DrrA is the ATP-binding subunit of a bacterial transporter that exports daunorubicin and doxorubicin. The site considered here is a largely helical surface bordered by loops, and the starting design was a 77-residue minibinder with three helices.

Target sequence: MAHDPEPRDQFPPATPGTTGALDAPGHPEASAPTAPVLAPAAPPAPATQGPAAPALSVRGLWKKFGEKIAVAGIDLDVPAGSFYGLVGPNGAGKTTALSMATGLLRPDFGTVHVHGLDLWANPLEGKRMLGILPDGVRLFDRLTGAQLITYAGLLRGMDRQTVAERTADLLEALGLAADANTFVVDYSAGMTKKIALASALIHAPSLLVLDEPFEAVDPVSAANIREILNGYVASGGTVIVSSHVMDLVQRMCDHVAVIAGGHVLAAGTVDEVRAGQSLEDRFVDLVGGRHTTEGLSWLRTS

Starting binder: DDDDDDEEVEEVFEYLEEYIKELAKEAKNANEEESKDLKKDARSLFLFILVVDYEEFPKKFNKLAKRLKKILKPLSQ

The site combines nonpolar and aromatic target residues, including L104, I132, P134, F140, Y151, L154 and L155, with the basic residues K127, R128, R138, R142, R156 and R160. The binder met it mainly through helix 1, helix 2 and the loop after helix 2. All structures and changes in binding described here were computed from modelled complexes, not measured. Each variant was compared with its parent, the best design up to that point.

The first variant carried S76K, at a helix 3 serine with no steady contact to the target. It scored level with the parent and was not kept. The lysine found no lasting partner either, which probably explains why the added charge made little difference.

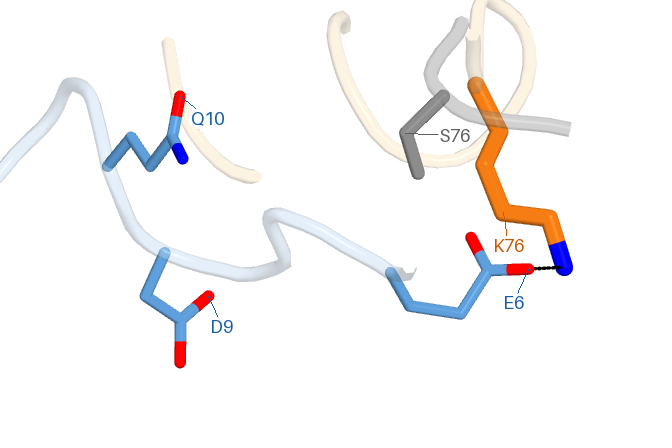
S76K near target E6, D9 and Q10, with the old side chain in gray, the new one in orange and target residues in blue. Dashes in these pictures mark polar contacts in a single prediction; the text follows the consensus of the predictions, so the two can differ.

E55W replaced a loop glutamate that lay against target L124 and formed a salt bridge with R128. This mutation was expected to hurt binding and was dropped. Tryptophan still touched L124 but could not pair with R128. The binder also shifted, gaining a salt bridge from its E26 to target R142 while bringing its D41 close to the like-charged target D141. The lost charge pair and the new repulsion may both have contributed.

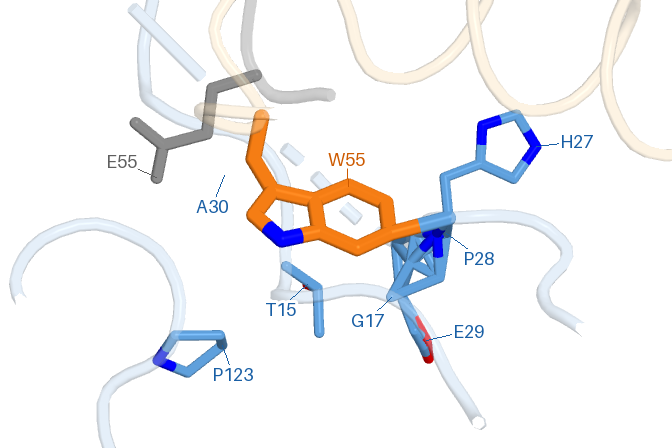
E55W with nearby target residues, including H27, P28, E29 and P123.

In helix 2, V51I added a carbon to a valine that rested on target L155 and R156. The variant was predicted to bind more tightly and became the parent. In an adjusted pose, the isoleucine reached target L104, I132 and P134, while binder V52 picked up the contact with R156. Binder D53 and Y54 gained hydrogen bonds to target K127, although V52 lost its own. The longer side chain likely suited this nonpolar patch and helped reseat the neighboring loop.

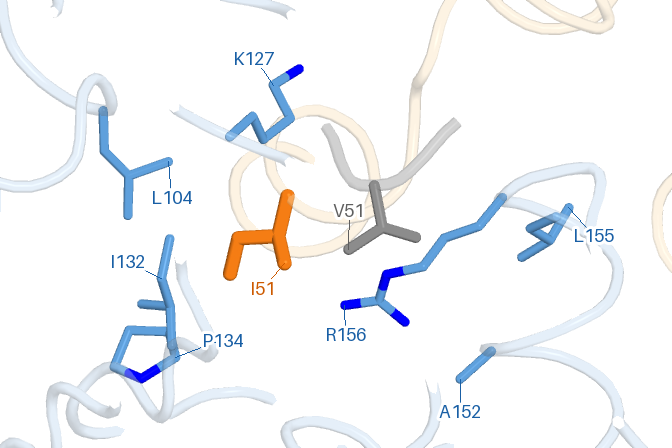
V51I among target L104, K127, I132, P134, L155 and R156.

A65I enlarged a helix 3 alanine that made no steady target contact. It scored below the parent, so the alanine stayed. The isoleucine did not reach the target, but the pose moved and the backbone hydrogen bond from binder D53 to target K127 disappeared. Extra bulk may have disturbed the packing of the binder's own helices.

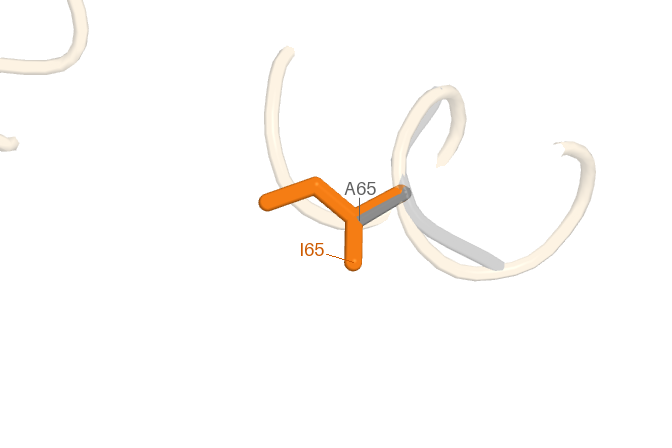
A65I, with the old binder laid onto the new pose and no target residue close enough to draw.

R67K exchanged one basic residue for another at a helix 3 position that was also off the interface. It was predicted to destabilize the complex and was set aside. The lysine made no lasting contact, and binder E56 gained a salt bridge with target R128. These contacts do not explain the result.

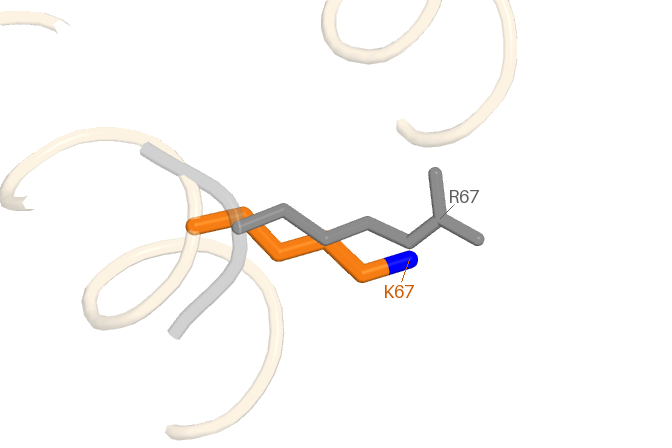
R67K, with no target residue near enough to be shown.

L16N put a polar amide in place of a helix 1 leucine that nestled against target F140 and L155. The variant scored far below the parent and was discarded. No reliable bound arrangement emerged, so its contacts could not be read. Asparagine is shorter than leucine and needs hydrogen-bond partners, which these nonpolar side chains could probably not supply.

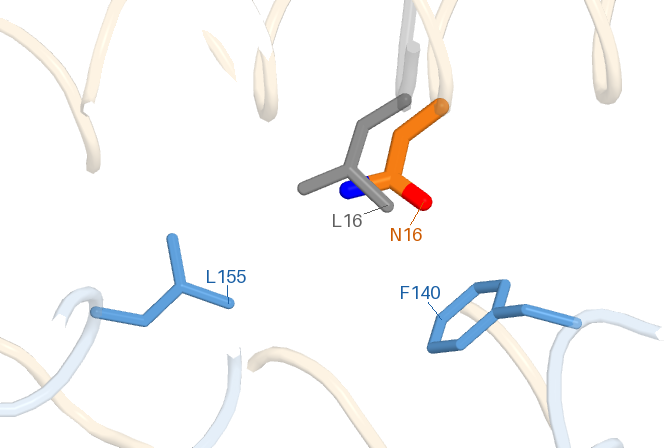
L16N laid onto the earlier design's pose, beside target F140 and L155.

Y15F removed the hydroxyl from a helix 1 tyrosine that touched target L143. It was predicted to bind much more weakly, and tyrosine was retained. The phenylalanine contacted target F11, L143 and Y151, but the binder moved and lost the hydrogen bonds from its D53 to K127 and its Y54 to H203. The hydroxyl had no steady hydrogen bond to the target, so the cost may have come indirectly through the altered pose.

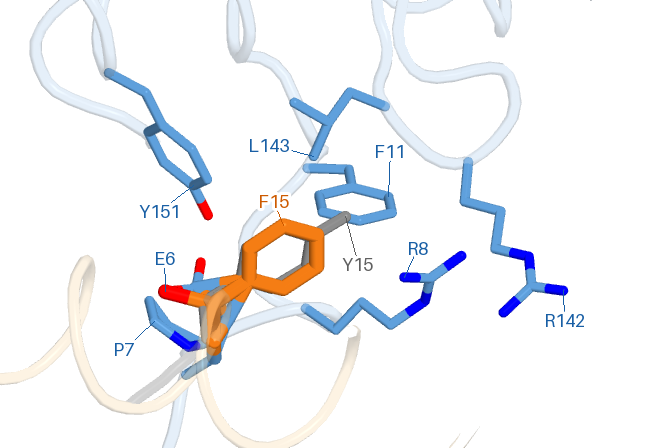
Y15F near target F11, R142, L143 and Y151, with the old binder laid onto the new pose.

E8L changed a helix 1 glutamate that lay along target L154 and R160 and formed a salt bridge with the arginine. The mutation was expected to hurt considerably and was not adopted. Leucine still touched both residues but offered no charge, and the shifted binder lost hydrogen bonds to target K127 and R156. Nonpolar contact apparently could not replace the pairing with R160.

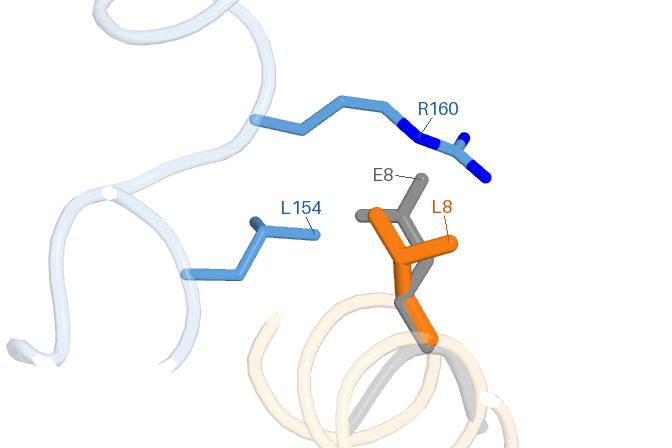
E8L beside target L154 and R160, with the old binder laid onto the new pose.

The next variant combined V12I and Y54N. Binder V12, in helix 1, touched target Y151 and L155, while Y54, in the loop, lay against K127, R128 and R156 and hydrogen-bonded to R156, H203 and the K127 backbone. The pair scored about the same as the parent, which stayed in place. The isoleucine added contact with L154, whereas the asparagine engaged only R156, hydrogen-bonding to its backbone. A gain may have offset a loss, but neither mutation was tested alone.

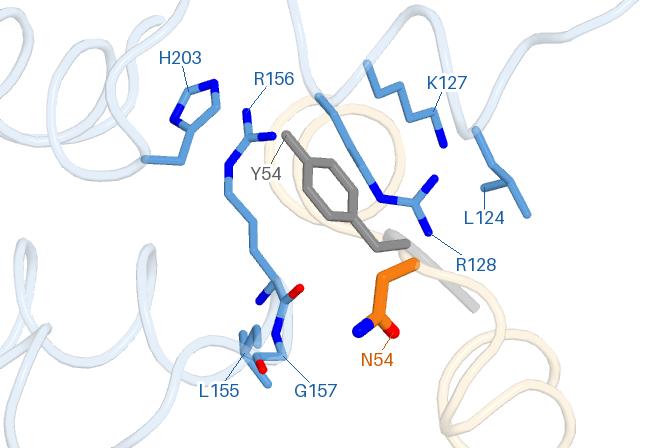
Y54N with target residues including K127, R128, R156 and H203.

F48S removed a helix 2 aromatic ring that sat against target F140 and L155. It was predicted to destabilize the complex severely and was abandoned. The variant had no trustworthy modelled pose. Serine is far too small to fill the ring's space, so it likely left a gap in the nonpolar center of the interface.

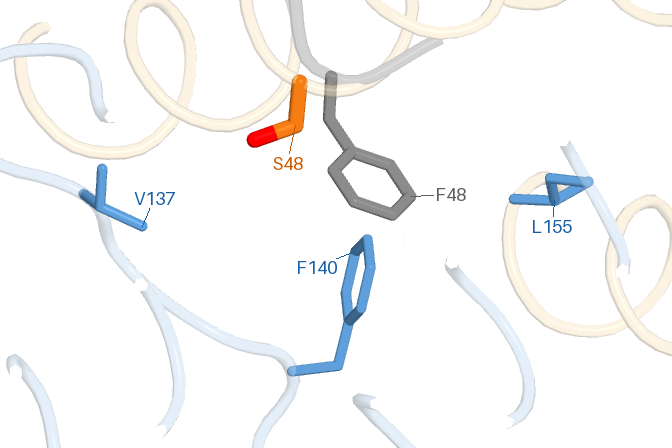
F48S next to target V137, F140 and L155.

Y19E in helix 1 and K40I in helix 2 were made together, at positions that had no steady target contact in the parent. This variant scored above the parent and replaced it, carrying V51I along. The glutamate formed a salt bridge with target R142, the isoleucine leaned on R138, and binder E56 paired with R128 as the pose adjusted. Adding a negative charge and removing a positive one plausibly suited this arginine-rich surface, though the credit cannot be divided between the mutations.

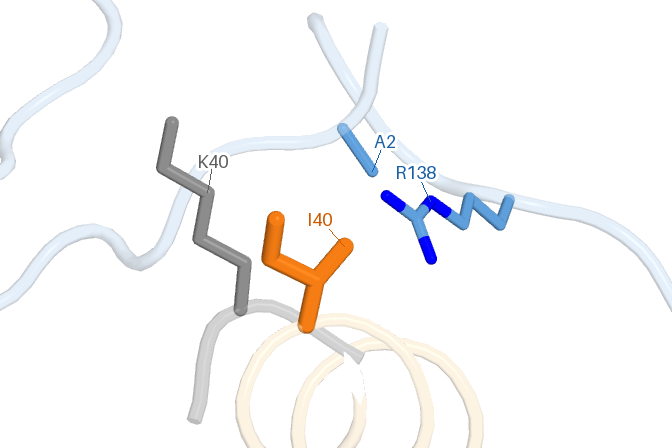
K40I with target A2 and R138.

V52H was then paired with A65I. Binder V52, at the end of helix 2, touched target L155 and R156, while A65 remained away from the target. The variant was predicted to bind far more weakly and was rejected. Histidine kept those contacts and added A152, and the isoleucine again made none. The pose shifted, however, separating binder L16 from target F140 and L155, and E8 from L154. Either mutation could have displaced helix 1.

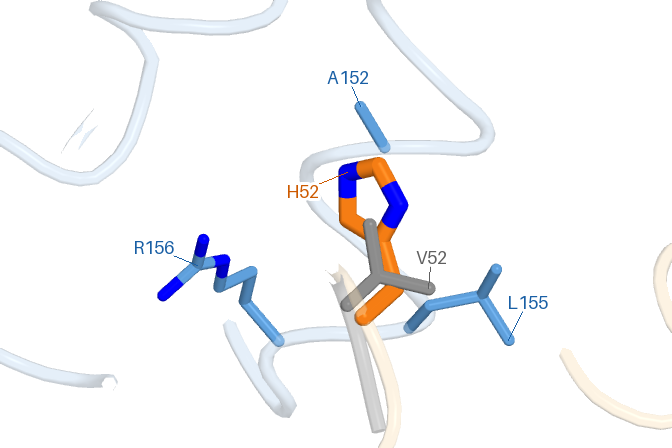
V52H near target A152, L155 and R156, with the old binder laid onto the new pose.

E22L replaced a helix 1 glutamate that had no lasting target partner. Predicted binding was essentially unchanged, and the glutamate was kept. Leucine made no steady contact either, suggesting that this position contributed little to the interface.

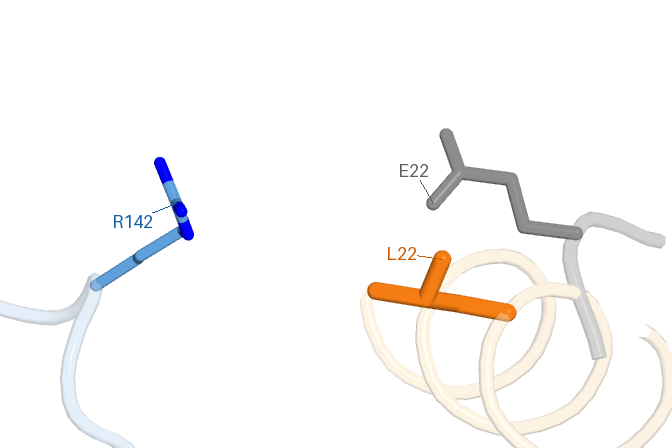
E22L near target R142.

V52H was also tried alone, again replacing the valine against target L155 and R156. It scored far below the parent and was not carried forward, showing that a large loss did not require A65I. The histidine touched A152 and L155. Binder I51 gained a backbone hydrogen bond to R156, but F48 lost target A152, E8 lost L154 and D53 lost its bond to K127. The larger, more polar ring probably fitted poorly and pushed the binder out of position.

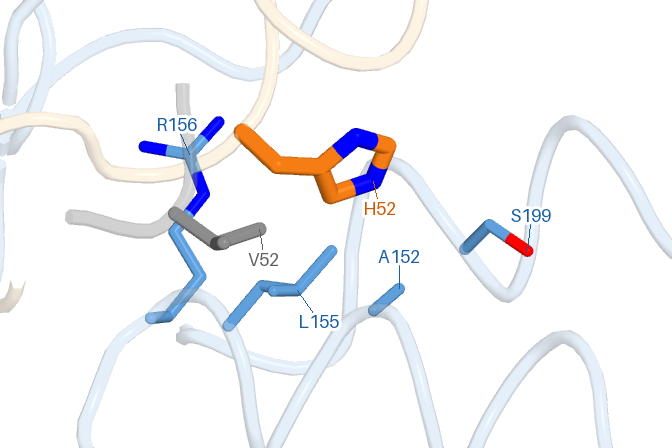
V52H among target A152, L155, R156 and S199.

F13Y added a hydroxyl to a helix 1 phenylalanine that rested on target L155. It was expected to hurt binding greatly, so phenylalanine remained. The tyrosine had no steady target contact, and the shifted loop lost its hydrogen bonds from binder D53 to K127 and Y54 to H203. There may have been neither room nor a partner for the hydroxyl in these nonpolar surroundings.

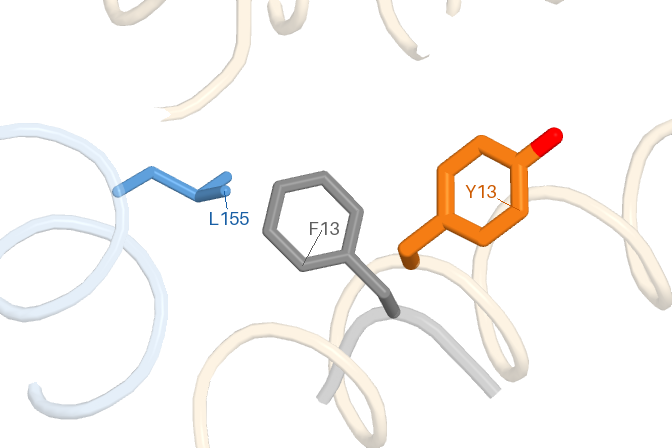
F13Y beside target L155.

The best design overall carried Y19E, K40I and V51I. It had a confidently modelled interface and was predicted to bind much more tightly than the starting binder.

Final binder: DDDDDDEEVEEVFEYLEEEIKELAKEAKNANEEESKDLKIDARSLFLFILIVDYEEFPKKFNKLAKRLKKILKPLSQ

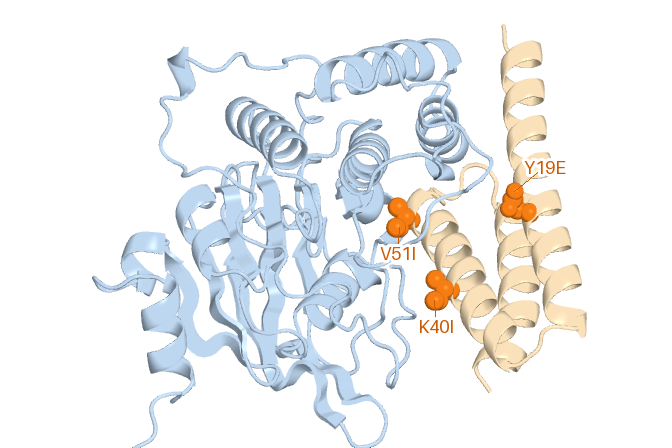
The final complex, with the target in pale blue, the binder in pale orange and side chains that differ from the start as orange spheres.

For this target, the predictions favored a closely fitted nonpolar core. Binder F13, L16, F48 and V52 covered the patch around target L155 and F140, with large nonpolar side chains preferred at 13, 16 and 48 and compact valine at 52. Isoleucine was favored at 51, where it reached target L104, I132 and P134, and tyrosine over phenylalanine at 15.

Around that core, the predictions favored acidic residues facing the target's arginines: binder E8 at R160 and, with less direct evidence, E19 at R142, together with I40 against R138. Glutamate also fared better than tryptophan at 55. The changes to avoid were polar substitutions in the core, loss of the charge at 8 and added bulk at 65. Shifts that broke the hydrogen bond from binder D53 to target K127 repeatedly accompanied weaker predicted binding, even when the mutation lay elsewhere.